Client: The target is small ribosomal subunit protein bS6.

Target sequence: MKKYECVFILRADQPEAAMQARVDRCKEIIAAHGGEVTLENHWGVRRLAYEIEFESRGNYMFLKFNSRGTAVADLDKFLRQDDQILRHLVVVDEEWAERNRVSMAKRRAGKPADAAPAPAPIVEAAE

Starting binder: SEEERERRRQQFLIFALERMAHLEQMPSKERRKAGKKYIKEVAEKYPEFPSAAQFIESVRALIEQ

Predicted starting complex, target first:
Amino acid sequence: MKKYECVFILRADQPEAAMQARVDRCKEIIAAHGGEVTLENHWGVRRLAYEIEFESRGNYMFLKFNSRGTAVADLDKFLRQDDQILRHLVVVDEEWAERNRVSMAKRRAGKPADAAPAPAPIVEAAE
Amino acid sequence: SEEERERRRQQFLIFALERMAHLEQMPSKERRKAGKKYIKEVAEKYPEFPSAAQFIESVRALIEQ
């Protein structure tokens, strides 16, 4: 079991029920990997620091959860393939990571293998 | 306090997410300059989080391509 944090930005024109549906889906995915969401913080609709996909505002959701690391890949896939989610990030919880610093250390930049899309090279422009 | 640290952590994650999104959307020829700026900003604003160093490493890897 590891502890994680997730933030995602939903298009601001989506109703609150659509945000709740995404949160519920995240909870289902996490539960399927034996985990649970421990914090749900609705930051709400905010102005983006930089335009994303021609949007100037987005609806921010922050989650903390514990789970097997295998949940991260499934969560990342769900969030990535949703065309109403502008961006997302999943990272290891810092408190958990600090307790684990005795560890074998060579983790991929401090993000679990299953973290949200690393800032790894964006391979290529779409068509 | 723990509440302040948690609030700042969430602010940092939002900061990182927005800057990574911006880097991904800009032409590759512009990423090096913007990435160096974001590295400096995060080091100044969020030095207390180990994940800030990881963000810096991730940005460096992106702009060195």
């Amino acid at each position: 079991m590891k502890k994680y944090e997730c933030v995602f930005i939903l298009r601001a024109d989506q109703p609150e029920a659509a945000m709740q549906a995404r949160v519920d889906r995240c909870k289902e995915i996490i539960a399927a990997h034996g985990g649970e969401v421990t914090l749900e913080n609705h930051w709400g609709v905010r102005r983006l620091a930089y335009e994303i996909e021609f949007e100037s505002r987005g609806n921010y959701m922050f989650l903390k959860f514990n789970s097997r690391g295998t949940a991260v890949a499934d969560l990342d896939k769900f969030l990535r393939q949703d065309d109403q989610i502008l961006r997302h990030l999943v990272v290891v919880d810092e408190e958990w990571a600090e307790r684990n610093r005795v560890s074998m250390a060579k983790r991929r930049a401090g993000k679990p293998a299953d973290a949200a899309p690393a800032p790894a090279p964006i391979v290529e422009a779409a068509e | 306090s723990e509440e302040e640290r948690e609030r700042r952590r969430q602010q940092f994650l939002i900061f990182a997410l927005e800057r990574m999104a911006h880097l991904e959307q800009m032409p590759s020829k512009e990423r090096r300059k913007a990435g160096k700026k974001y590295i400096k900003e995060v080091a100044e604003k969020y030095p207390e989080f180990p994940s800030a160093a990881q963000f810096i490493e991730s940005v460096r890897a992106l702009i060195e391509q």

Consultant: All structures and binding outcomes here are computed predictions, not laboratory measurements.

Client: The first mutant has E to K at position 6, R to M at 9, A to M at 21 and L to R at 62. Originally, E6 pairs with target K64, R9 with target E5 and D93, and A21 touches target I52 and R87. Is association disrupted?

Consultant: Yes, predicted association is severely disrupted. No reliable pose emerges, so contacts cannot identify the culprit.

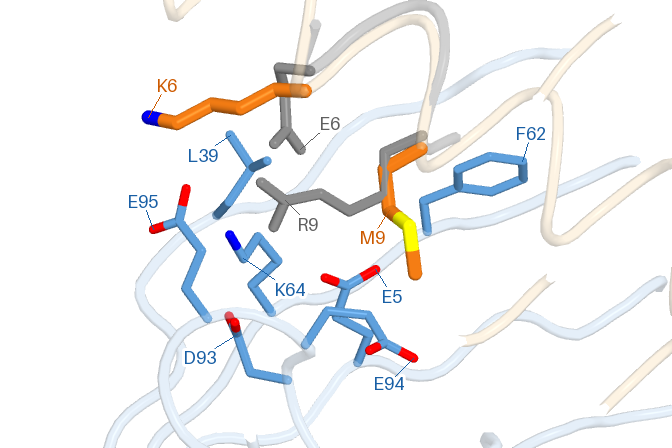
Substitutions at binder positions 6 and 9 near target E5, K64 and D93, with old side chains gray, new ones orange and target residues blue. In every panel, a dashed line is a polar contact in that particular model; some don't hold up in repeat predictions, and the text doesn't count them.

Client: Take L to F at position 17 and S to Y at 51. L17 rests on target V7, I9, R87 and H88; S51 hydrogen-bonds to target E94. Does this mutant hold on as well?

Consultant: No, it is predicted to hold far less well. F17 adds target L89, but the binder shifts and its Q25 loses its hydrogen bonds. The ring may be too bulky.

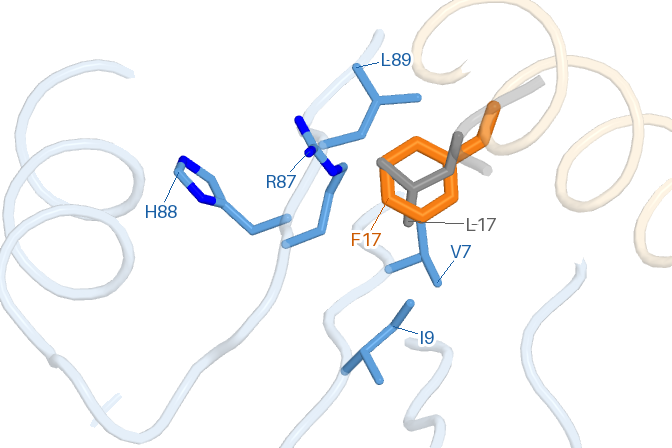
L to F at position 17, among target V7, I9 and L89.

Client: Next, R to Y at position 9, M to Y at 20 and E to V at 24. Like R9, E24 forms a salt bridge, here with target R87. Gain, loss, or wash?

Consultant: A large predicted loss. Y9 hydrogen-bonds to target E5, while Y20 and V24 only graze the target's tail. The pose shifts, perhaps for want of those salt bridges.

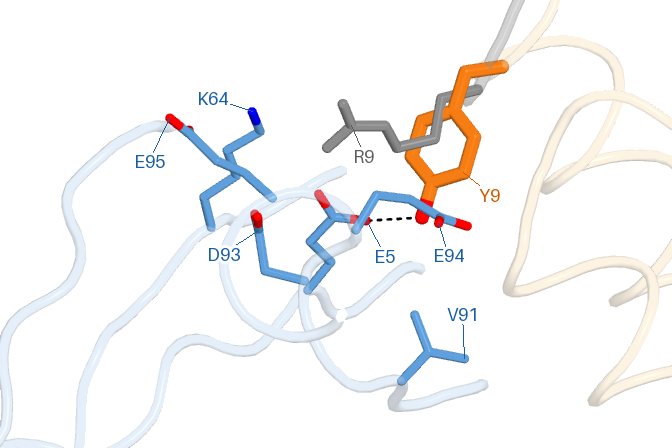
R to Y at position 9, near target E5, D93 and E94.

Client: Does Q to E at position 11, with H to R at 22 and K to A at 37, disrupt association? Q11 touches target W43, and H22 target Y50.

Consultant: Yes, greatly, in the prediction. R22 keeps target Y50, but E11 leaves target W43 and the binder moves. Possibly a carboxylate suits that aromatic surface poorly.

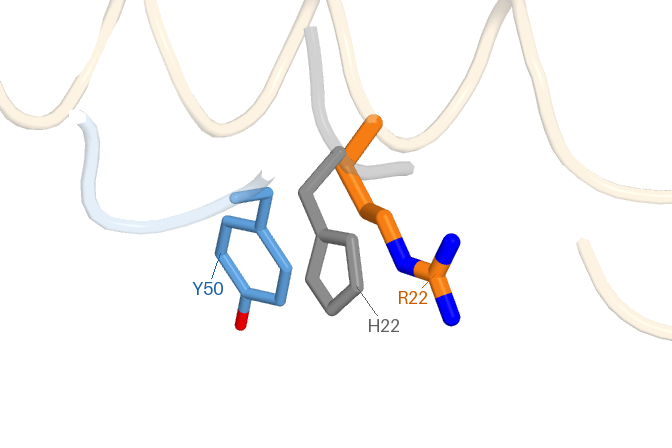
H to R at position 22, beside target Y50.

Client: Consider R to M at position 9 and Q to K at 10. R9 has its salt bridges; Q10 hydrogen-bonds to target N41 and W43. Does it hold on as well?

Consultant: Yes, and better, as modelled; this becomes the template. M9 meets target E94, K10 and L13 lie against target W43, and I14 reaches target R46. The new packing may outweigh the lost polar bonds.

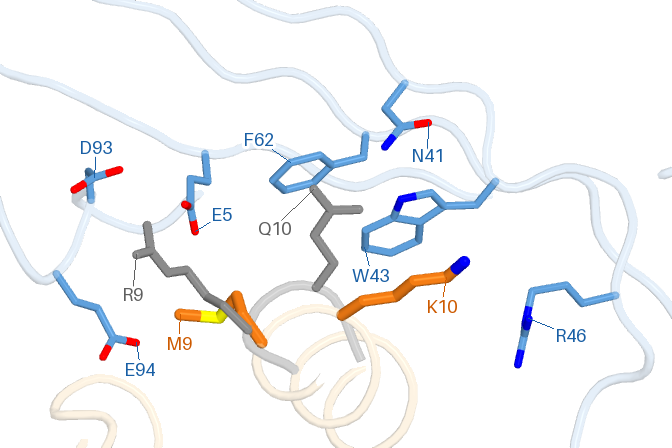
Substitutions at binder positions 9 and 10, near target W43, R46 and E94.

Client: Now E to K at position 6, M to K at 9, L to I at 17 and S to E at 51. The old residues contact, respectively, target K64, E94, the V7 patch and E94 again. Gain, loss, or wash?

Consultant: A predicted gain, and the new template. K6 lacks a steady partner, K9 pairs with target E5, I17 keeps the patch, and binder E51 bonds to the backbone of target E94. Charge pairing or isoleucine's branched shape could help, though neither is isolated.

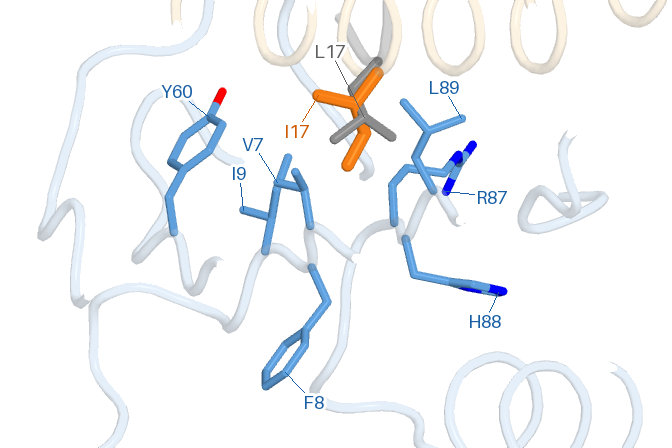
L to I at position 17, among target V7, I9 and H88.

Client: Does H to R at position 22, with Y to F at 38 and S to L at 58, disrupt association? H22 touches target Y50, and Y38 hydrogen-bonds to it.

Consultant: No, predicted association is about unchanged, and the template stays. R22 retains target Y50, F38 brushes it, and L58 grazes target L89. The hydroxyl at 38 seems dispensable.

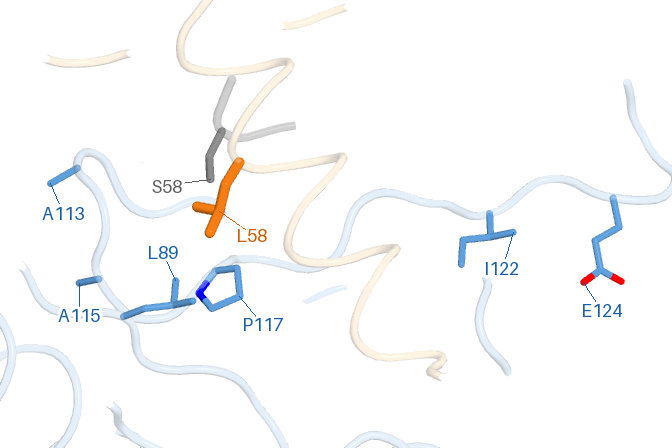
S to L at position 58, near target L89.

Client: What about I to L at position 17 and R to F at 19? I17 covers the target's V7 patch; R19 hydrogen-bonds to target Y50. Does it hold on as well?

Consultant: No, its predicted hold is far weaker. L17 misses target L89, and F19 touches target Y50 without the bond. Either could matter, though leucine may fit this patch less closely.

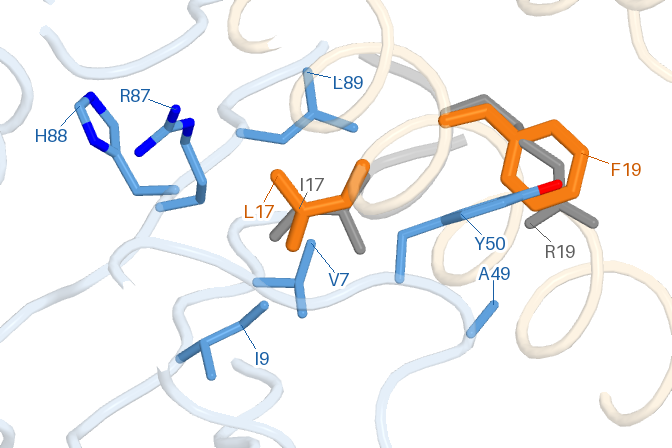
Substitutions at binder positions 17 and 19, near target V7, Y50 and L89.

Client: Next come E to I at position 18, A to L at 21, E to D at 24 and Q to W at 54. E18 hydrogen-bonds to target A49 and Y60, A21 and E24 meet target R87, and Q54 bonds to target V92 and E94. Gain, loss, or wash?

Consultant: A heavy predicted loss, without a dependable pose. Removing several polar anchors together is a plausible cause.

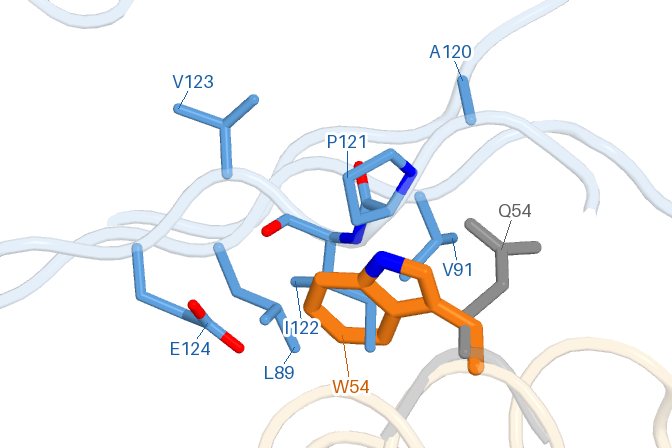
Q to W at position 54, overlaid on the template's pose near target L89 and V91.

Client: Does M to L at position 20, with Y to F at 38 and S to K at 58, disrupt association? Only Y38 has a steady partner, target Y50.

Consultant: No, predicted association is promoted, making this the template. F38 rests against target Y50, and K58 against target L89, which L20 grazes. Covering that leucine with lysine's long hydrocarbon stem may help.

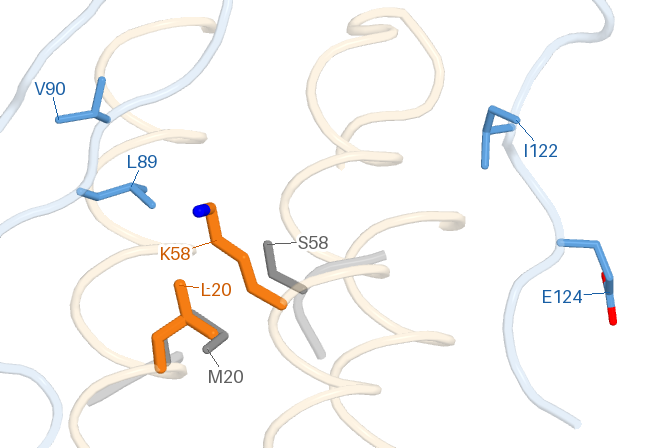
Substitutions at binder positions 20 and 58, around target L89.

Client: Take A to E at position 16 and E to R at 18. A16 grazes target L89; E18 bonds to target Y60 and the A49 backbone. Does it hold on as well?

Consultant: No, far less well, by prediction, and no clear pose forms. Arginine presumably cannot replace glutamate as a hydrogen-bond acceptor, and E16 may put charge beside a nonpolar surface.

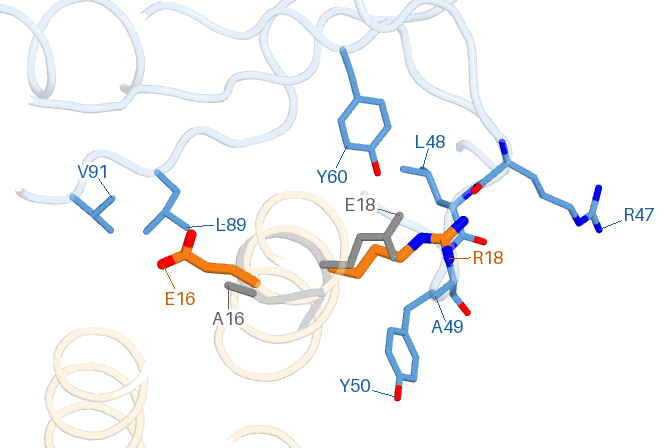
Substitutions at binder positions 16 and 18, overlaid on the template's pose near target A49, Y60 and L89.

Client: Now R to S at position 19, H to R at 22 and K to I at 33. R19 and H22 both touch target Y50. Gain, loss, or wash?

Consultant: A predicted wash, so the template stands. S19 and I33 make no lasting contact, while R22 keeps target Y50, suggesting R19 is expendable here.

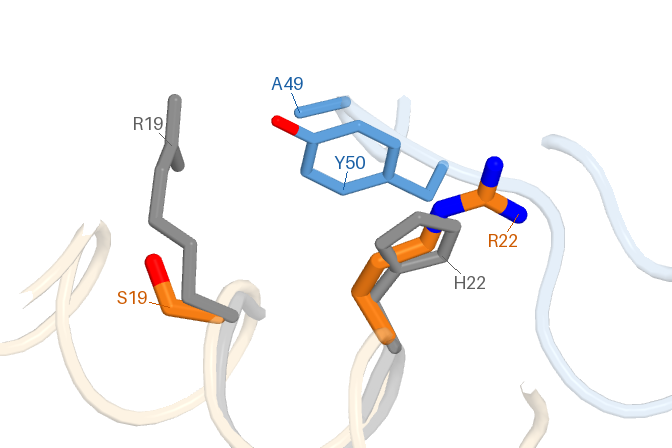
Substitutions at binder positions 19 and 22, beside target A49 and Y50.

Client: Consider K to M at position 10, E to M at 18, L to F at 20 and Q to N at 25. On the target, these respectively contact W43, A49 and Y60, L89 faintly, and the E51 and E53 backbone. Is association disrupted?

Consultant: Yes, drastically, as modelled. The pose is uncertain, but methionine cannot reproduce E18's hydrogen bonds, and asparagine may be too short for Q25's.

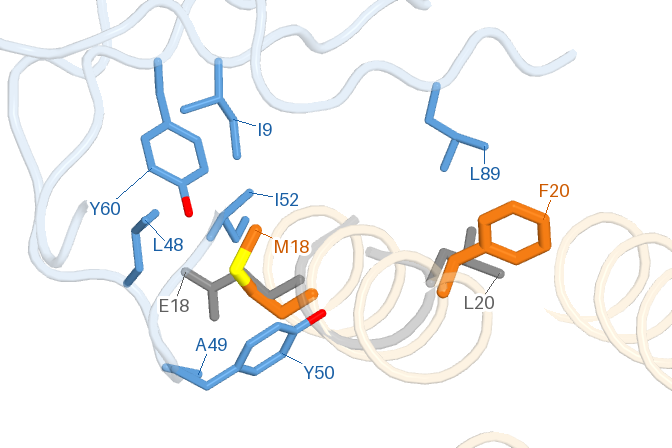
Substitutions at binder positions 18 and 20, overlaid on the template's pose near target A49, Y60 and L89.

Client: And L to Y at position 13, I to Y at 14, E to G at 18 and R to I at 19? L13 and I14 flank target W43; E18 and R19 meet target A49 and Y50, respectively. Does it hold on as well?

Consultant: No, its computed hold is much weaker. Y13 gains contacts, including target E5, and Y14 keeps the old ones, but G18 and I19 merely skim target Y50. Extra packing apparently cannot offset losing E18.

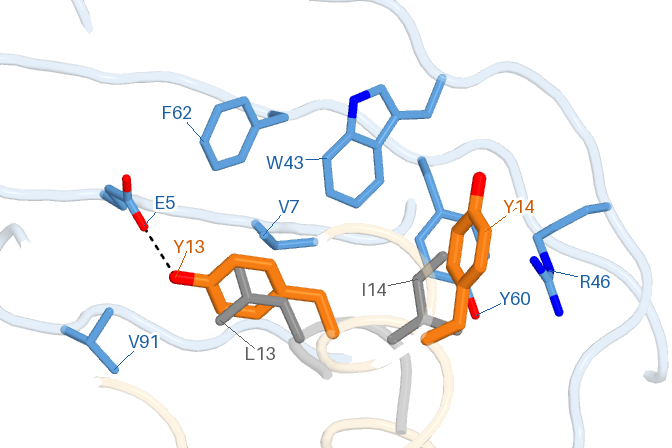
Tyrosine substitutions at binder positions 13 and 14, near target W43, Y60 and F62.

Client: Next, Q to R at position 25, F to V at 38 and A to V at 43. Q25 bonds to the target's loop backbone; F38 touches target Y50. Gain, loss, or wash?

Consultant: A predicted loss. R25 pairs with target E53 but approaches target R87, and V38 loses contact. Repulsion, lost loop bonds or reduced packing could be responsible.

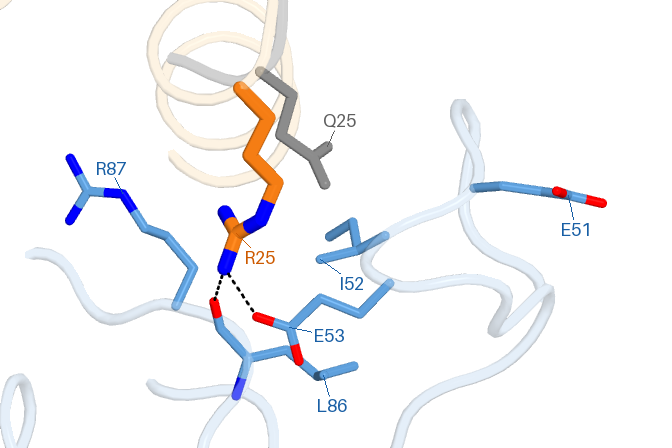
Q to R at position 25, near target E53 and R87.

Client: Does Q to R at position 25, with E to H at 51, disrupt association? Q25 holds that loop, and binder E51 the backbone of target E94.

Consultant: Yes, predicted association suffers greatly. H51 bonds to target E5 instead, and R25 again sits by target E53 and R87. The new bonds seem poor replacements for the original backbone ones.

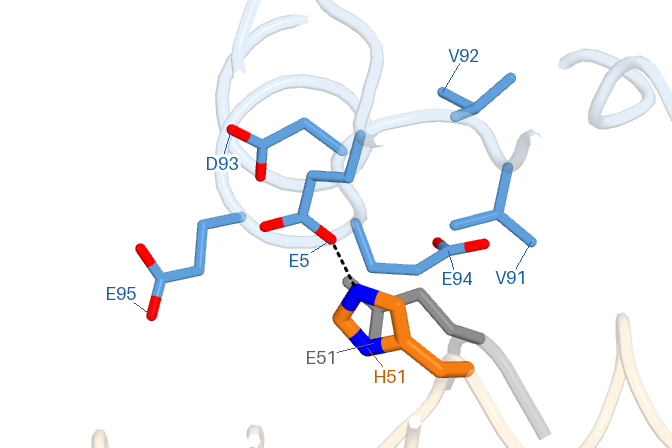
E to H at position 51, near target E5 and E94.

Client: Take K to W at position 10, A to Y at 16, I to H at 17 and E to K at 51. The old residues meet target W43, L89 lightly, the V7 patch and E94. Does it hold on as well?

Consultant: No, it is expected to hold far less well. With no trustworthy pose, crowding and a polar histidine on a nonpolar patch are only guesses.

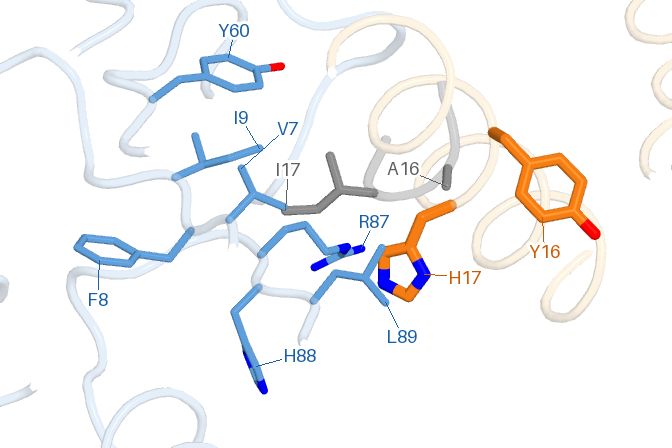
Substitutions at binder positions 16 and 17, overlaid on the template's pose near target V7, I9 and L89.

Client: Which design is best overall?

Consultant: The current template, which has a confidently modelled interface and is predicted to bind far better than the start. It carries K6, K9, K10, I17, L20, F38, E51 and K58.

Final binder: SEEERKRRKKQFLIFAIERLAHLEQMPSKERRKAGKKFIKEVAEKYPEFPEAAQFIEKVRALIEQ

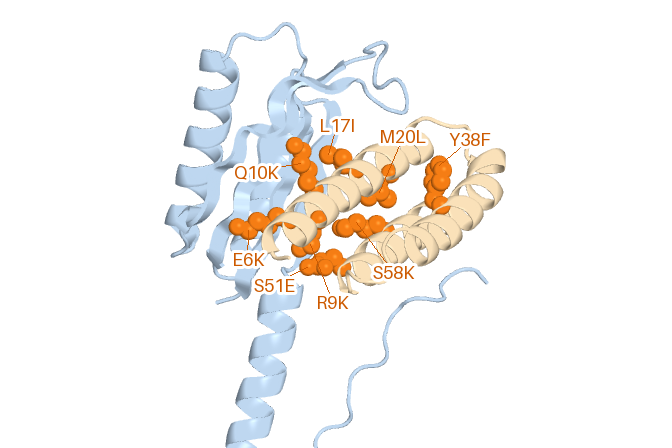
The final complex, with target pale blue, binder pale orange and substituted side chains as orange spheres.

Client: What does this target want from a binder?

Consultant: The predictions favor a first helix laying aliphatic side chains on the target's sheet: L13 and I14 by target W43, and I17 on target V7, I9 and L89. Around these, they favor E18 and Q25 hydrogen-bonding to the target's loop backbone, K9 pairing with target E5, and a small A21 and acidic E24 at target R87. From the other helices, binder F38 meets target Y50, binder E51 and Q54 engage target E94, and K58 covers target L89.

Binder positions 19 and 22 tolerate some variation. The predictions disfavor rings at 17, larger residues at 16 or 21, and replacing E18, E24 or Q25. Since substitutions always come in groups, each single-position preference remains an inference.